A minibinder against a bacterial DUF479 protein

The starting design is a 72-residue helical minibinder that lays its second and third helices, along with nearby loops, against the helices of a bacterial DUF479 domain-containing protein. All structures and changes in binding described here come from computation, not experiment.

Target sequence: MLVLLVKFVIISQIKFWKEVVSVSEEFEKCVADLKKKYQAIPEEKRQHFAERMQKKNFLRYKKIELIKGELLRLEARRAQLELCERSSELEEVEKKIILKKKKLLKCFDR

Starting design: MSLKERAEEFIKELVEEGDDEVYELSPEQKEKIEKTLKEMLKKIEENLSLEEFKARIENAFRRIKEILKFLA

Predicted starting complex, target first:
């Protein structure tokens, strides 16, 4: 019984870390793609382009901004917990971050 | 000066001097980053090295910049 519980916990941790790596890689790729798209726009026209994209789908824009706000608060919390070494709370926050990153990525998925 | 106050000064310097990106952060983005990093410091009263706090702040700054680059 105890040996099986330990193995289950270990397997669950490996599965979680694999998801963290996968989501993190996709997130970084999406950031890089958006950066390239934004950099291709002349600096003086970038604000106008951003305003046009917001008007094109205002509900999507609002959803993106809400998720970004949640991620910002979670990253601040993660940093606090890393300084305080509260490992159980840190893991919980990291799980929330991964879920929100997945939600954000879906807003940019084709 | 307290560790928290020194960390807050470092945050202002880091955000004001910008970053290694191709374009500069907008004033609105800089304000959001500064506010978020300062929230990170609200509950920290431990006697840890300033260098460790700086390293944590730099890591948080990088992660927050990535989030802010998600534009509509």

Near the binder's tail, F70 sits among the target's hydrophobic F27, C30, V31, L34, L104 and F108. On binder helix 3, I64 and I67 meet target L72, while R63 forms salt bridges with target E75 and E82. Binder M40, on helix 2, lies against target A79 and L83, and the binder's loop residues V22 and Y23 reach the patch around target Y38.

Step 1. Problem: What happens when the binder's loops take the edits V22->D and E45->P? Solution: Predicted binding improves, and this becomes the working design. D22 keeps valine's contact with target Q39 but no longer rests on K35. E45 had no stable partner, whereas P45 lays its nonpolar ring against target L83 and C84. That new packing may help, though the two edits are not separated here.

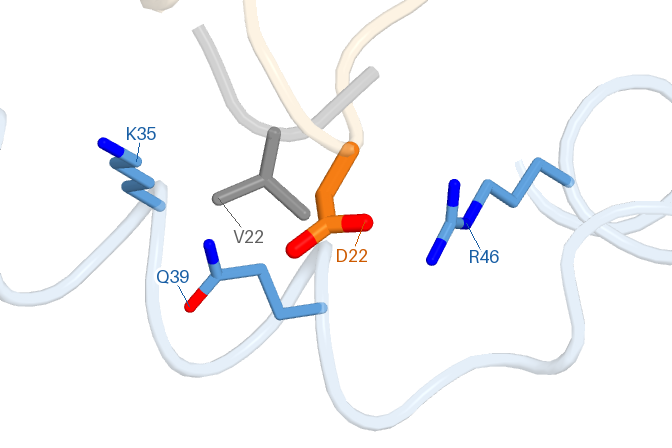
V22->D beside target K35, Q39 and R46, with the old side chain in gray, the new one in orange and target residues in blue. These views use one predicted model apiece and draw its polar contacts as dashes; the text follows the consensus of the predictions, so the two can differ.

Step 2. Problem: How does the binder respond to D22->V with M40->W? Solution: Predicted binding is reduced, so both edits are dropped. The loop valine trades target Q39 for K35. On helix 2, tryptophan extends methionine's contact with target A79 to A76, Q80 and L83, but binder E39 loses its backbone hydrogen bond to target Q80, and binder T36 and F53 lose packing. The large ring may gain its contacts at its neighbors' expense.

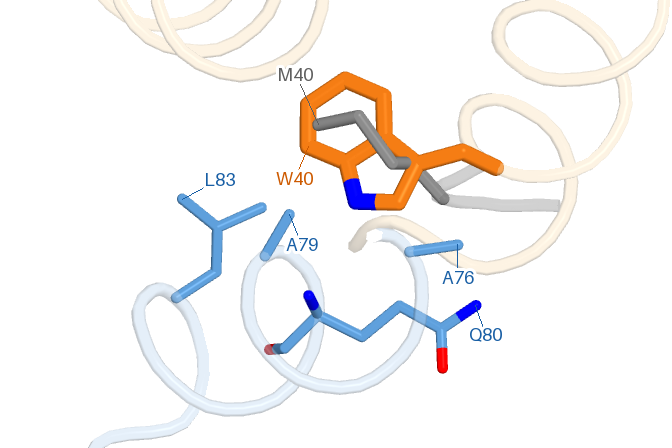
M40->W with target A76, A79, Q80 and L83.

Step 3. Problem: What does L48->Y do in the loop before binder helix 3? Solution: It leaves predicted binding about the same, and leucine stays. Both side chains lean on target L83, and tyrosine adds a hydrogen bond to that residue's backbone, while binder E66 loses touch with target V31. The new bond may do little more than replace one to water.

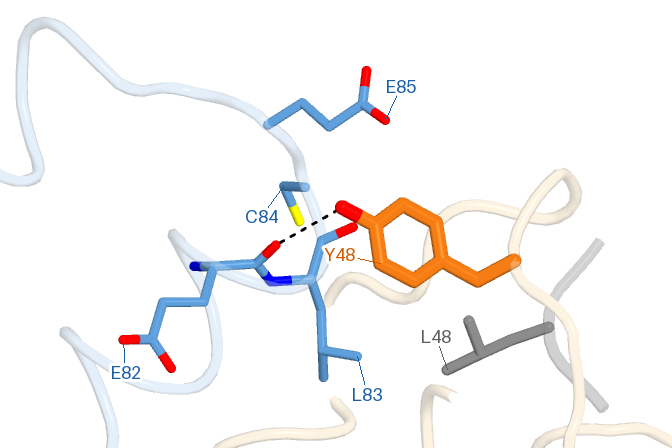
L48->Y near target E82, L83, C84 and E85.

Step 4. Problem: What follows from I64->S on helix 3 and F70->S in the binder's tail? Solution: Predicted binding falls sharply, and the working design stands. I64 covered target L72, and F70 filled the hydrophobic pocket around target F27, L104 and F108. The variant cannot be placed reliably, so its contacts are unknown, but small, polar serines are probably poor substitutes on these nonpolar surfaces.

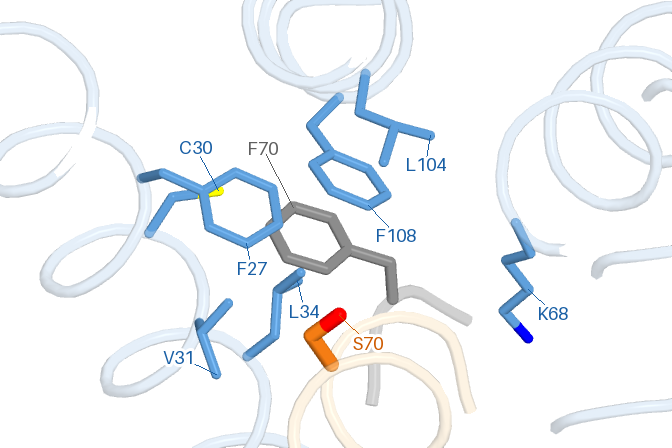
F70->S among target F27, C30, V31, L34, K68, L104 and F108.

Step 5. Problem: How do M40->Q on helix 2 and A60->V on helix 3 fare? Solution: The pair greatly reduces predicted binding and is set aside. Binder M40 rested on target A79, which binder A60 only grazed. No dependable arrangement emerges for the variant. Glutamine may be too polar here, or branched valine may crowd a space that suits alanine.

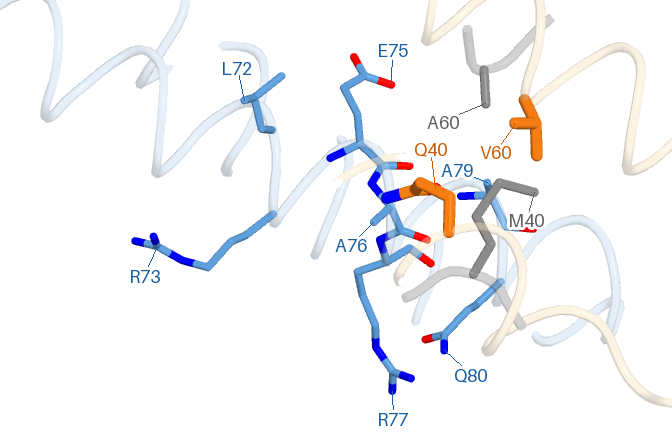
M40->Q and A60->V, laid onto the earlier design's pose, near target E75, A76, A79 and Q80.

Step 6. Problem: What is the effect of F53->I on binder helix 3? Solution: Predicted binding is improved, and I53 joins the working design. Phenylalanine pressed against target L83, which the smaller isoleucine merely brushes. Binder R56 gains packing with target E82, while binder E39 loses its backbone hydrogen bond to target Q80. Removing the ring may let the helix settle differently, but the contacts offer no clear explanation.

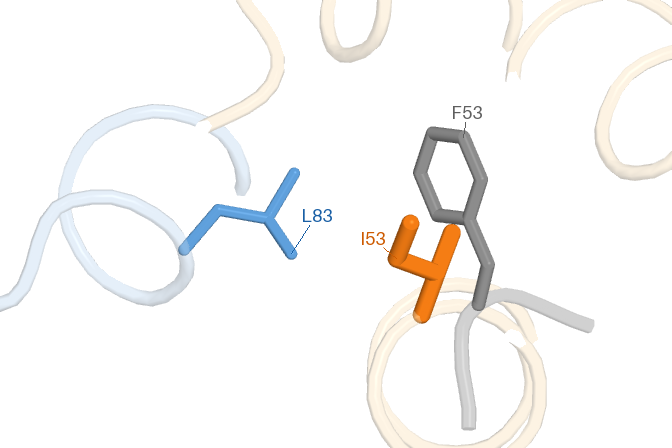
F53->I next to target L83.

Step 7. Problem: Where do L48->V and L68->E leave the binder? Solution: Predicted binding is essentially unchanged, and neither edit is kept. The shorter loop valine scarcely reaches target L83. On helix 3, E68 exchanges leucine's contact with target L72 for a salt bridge and a backbone hydrogen bond to target K68. The charge pairing may simply offset the lost hydrophobic contact.

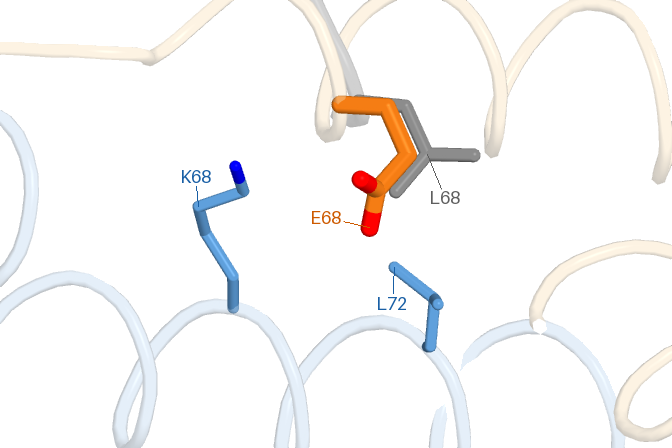
L68->E with target K68 and L72.

Step 8. Problem: What comes of K32->R on helix 2 together with R63->M on helix 3? Solution: A large drop in predicted binding rules the pair out. Binder K32 had no persistent contact in the working design, while R63 bridged to target E75 and E82. Uncharged methionine cannot form those salt bridges, but the variant's position is uncertain and either edit could be responsible.

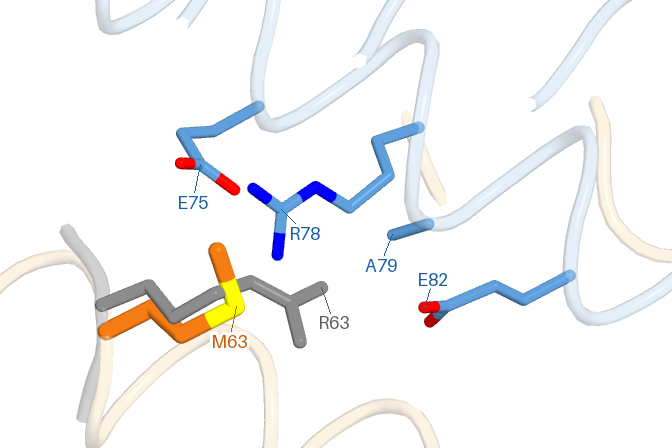
R63->M, laid onto the earlier design's pose, with target E75, R78, A79 and E82.

Step 9. Problem: What does R63->N do on its own? Solution: Predicted binding holds about level, and R63 remains. Asparagine still touches target E75 but gives up the salt bridges, while also removing a positive charge from beside target R78. Binder R56 now pairs with target E82, perhaps compensating. The salt bridges at position 63 thus look dispensable, and their loss alone is unlikely to explain step 8.

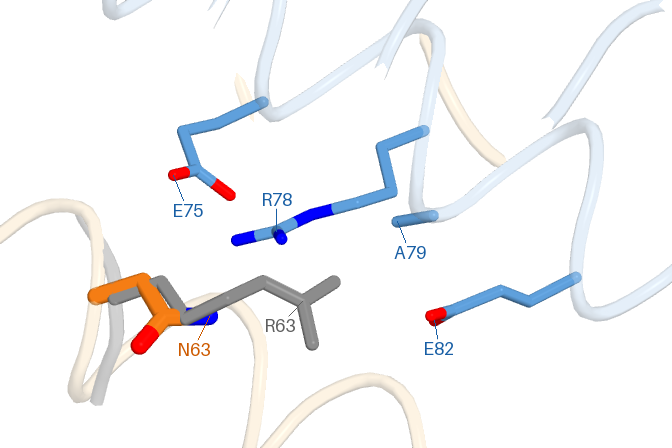
R63->N facing target E75, R78, A79 and E82.

Step 10. Problem: How does binder helix 3 take I67->W? Solution: Predicted binding is greatly reduced, so isoleucine is retained. I67 nestles among target F27, K68, L71 and L72, whereas the tryptophan variant finds no well-defined fit. Both side chains are hydrophobic, which points to size and shape: the broad indole ring probably cannot enter this space.

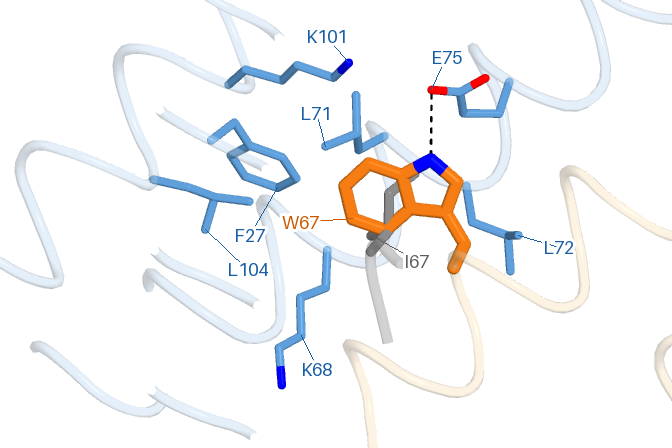
I67->W amid target F27, K68, L71, L72 and their neighbors.

Step 11. Problem: What happens with R56->G on helix 3 and F70->V in the tail? Solution: There is little change in predicted binding, and the edits are not carried forward. Glycine gives up arginine's packing against target E82 and L83. Valine keeps target F27, L104, F108 and the backbone hydrogen bond to K68, but misses C30, V31, L34 and L105. New backbone hydrogen bonds from binder E39 and M40 to target Q80 may make up the difference.

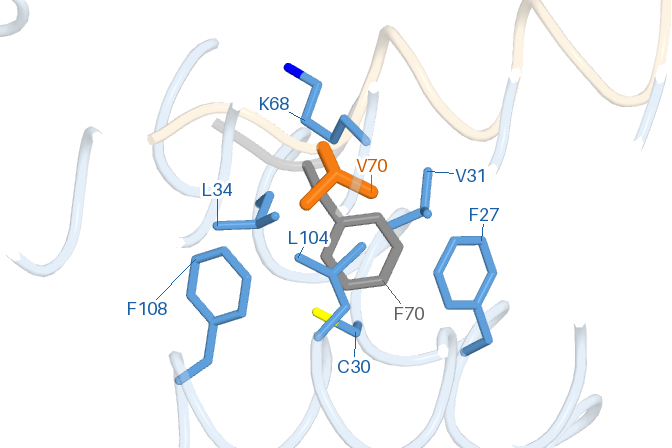
F70->V with target F27, C30, V31, L34, K68, L104 and F108.

Step 12. Problem: What is the result of combining L48->W and R63->K? Solution: Predicted binding declines, leaving the working design as it is. The loop tryptophan keeps contact with target L83 and adds a hydrogen bond to its backbone. On helix 3, lysine loses the salt bridges to target E75 and E82 yet stays near target R78. Unlike asparagine, it may retain the repulsion without the reward, although the tryptophan could also contribute.

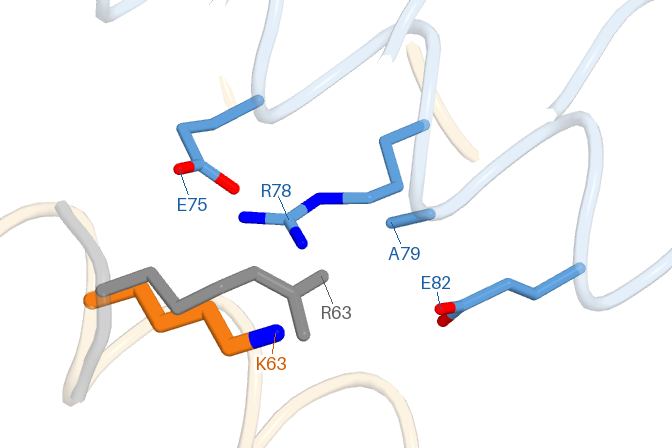
R63->K beside target E75, R78, A79 and E82.

Step 13. Problem: How do the loop edit P45->L and the helix 3 edit E66->M play out? Solution: They cut predicted binding severely and are discarded. P45 lay against target L83 and C84, and E66 against target F27 and V31, near the like-charged E28. The new complex is too uncertain to read. Losing proline's backbone constraint may outweigh any relief from removing that charge.

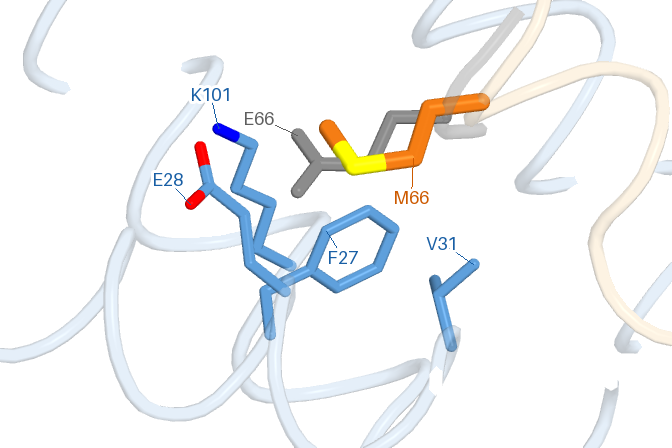
E66->M near target F27, E28, V31 and K101.

Step 14. Problem: What do L48->S and F70->S do together? Solution: Predicted binding is far lower, and neither serine is adopted. Binder L48 covered target L83, and F70 occupied the pocket around target F27 and F108; the variant has no trustworthy placement. Alongside steps 4 and 11, this suggests that position 70 needs a nonpolar side chain, though F70->S has not been tested alone.

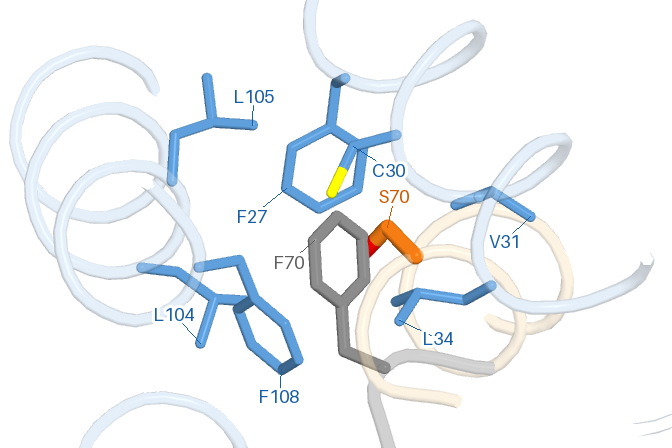
F70->S, laid onto the earlier design's pose, among target F27, C30, V31, L34, L104, L105 and F108.

Step 15. Problem: How does the binder fare with P45->Y and E66->Y? Solution: Predicted binding drops steeply, so P45 and E66 stay. On helix 3, Y66 lies against target F27, E28 and V31 without glutamate's repulsion. In the loop, however, Y45 finds no lasting partner in place of target L83 and C84. As in step 13, proline's loss is a plausible cause that cannot be separated from the edit at 66.

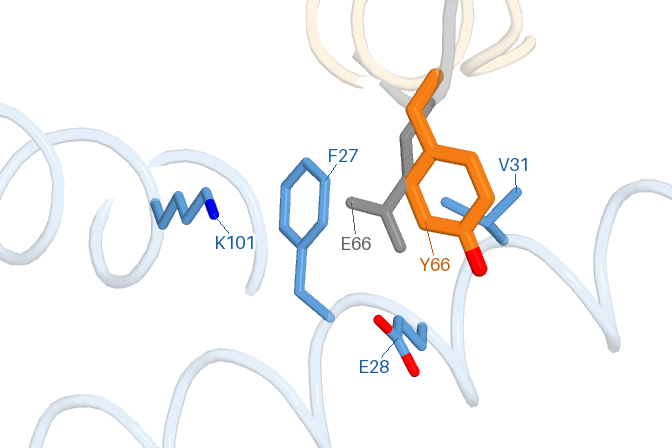
E66->Y with target F27, E28, V31 and K101.

Step 16. Problem: What follows from E24->P in a binder loop and I64->M on helix 3? Solution: The pair improves predicted binding, and both edits enter the working design. E24 sat near the like-charged target E43, whereas P24 rests on target Y38, and neighboring binder Y23 gains target L34 and K35. Flexible methionine keeps isoleucine's contact with target L72 and also reaches E75 and A76. Less repulsion and broader packing may both contribute.

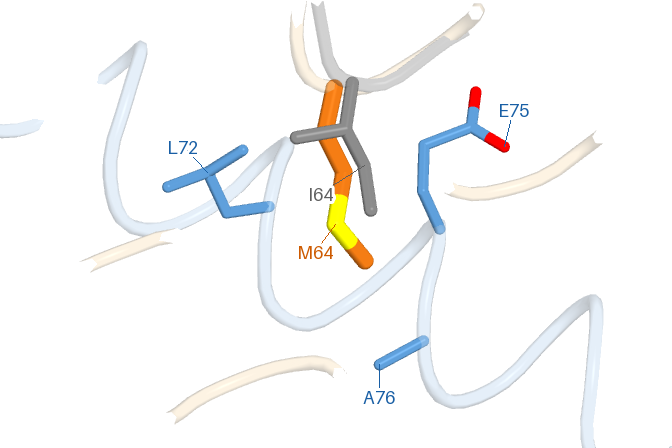
I64->M alongside target L72, E75 and A76.

Step 17. Problem: What is the effect of R56->F paired with F70->V? Solution: Predicted binding is reduced, and both are left behind. On helix 3, phenylalanine still meets target E82 and L83 but cannot keep arginine's salt bridge to E82. Valine again fills only part of the pocket, and this time the backbone hydrogen bond to target K68 disappears too. Those polar losses may explain the difference from step 11.

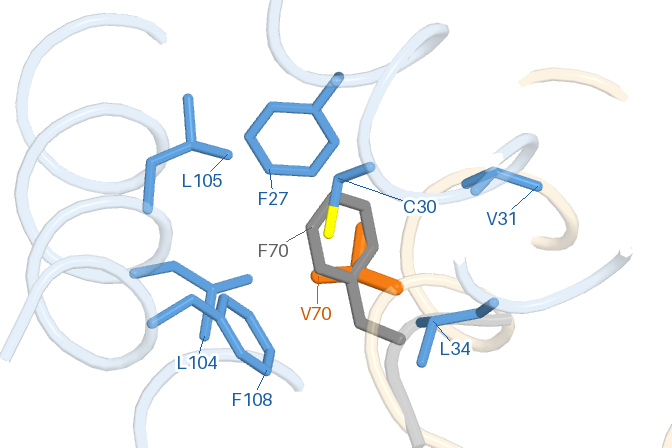
F70->V among target F27, C30, V31, L34, L104, L105 and F108.

Step 18. Problem: Where do M40->W on helix 2 and E66->N on helix 3 lead? Solution: Predicted binding goes down, and the working design is unaltered. Tryptophan adds target L83 but loses methionine's backbone hydrogen bond to Q80. Asparagine removes the repulsion with target E28 yet only skims F27, and binder D22 loses its salt bridge to target K35. As in step 2, extra bulk at position 40 may unsettle other contacts.

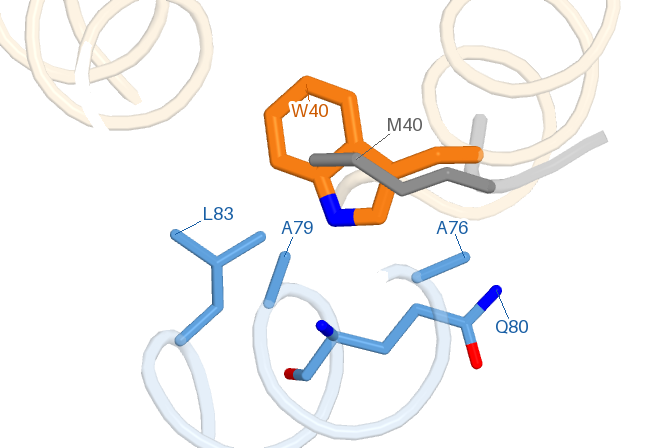
M40->W beside target A76, A79, Q80 and L83.

The best design overall is the one from step 16, carrying V22->D, E24->P, E45->P, F53->I and I64->M. Its predicted binding is greatly improved over the start, and its interface is modelled with confidence.

Final design: MSLKERAEEFIKELVEEGDDEDYPLSPEQKEKIEKTLKEMLKKIPENLSLEEIKARIENAFRRMKEILKFLA

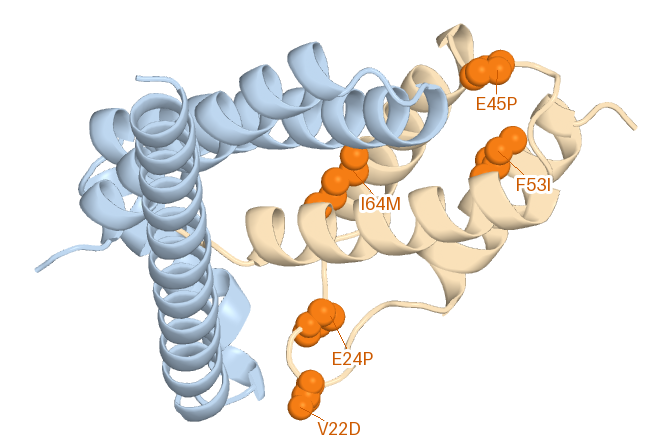
The whole final complex, with the target in pale blue, the binder in pale orange and side chains that differ from the start as orange spheres.

The predictions favor a binder built around well-fitted hydrophobic side chains on helix 3 and the tail. Binder F70 fills the pocket around target F27, L34, L104 and F108, compact I67 fits beside target L71 and L72, and M64 spans target L72, E75 and A76. Further along, binder M40 meets target A79 and Q80, L48 and P45 cover target L83 and C84, and isoleucine is preferred to phenylalanine at 53. In the earlier binder loop, Y23 and P24 sit against target Y38.

Around this core, the favored design pairs opposite charges: binder D22 with target K35, and binder R56 and R63 with the target's acidic patch at E75 and E82, although asparagine serves about as well at 63. The clearest thing to avoid is tryptophan at binder position 67. On the less direct evidence of paired edits, the predictions also discourage serine at 70, tryptophan at 40, lysine or methionine at 63, and replacing P45 and E66 together.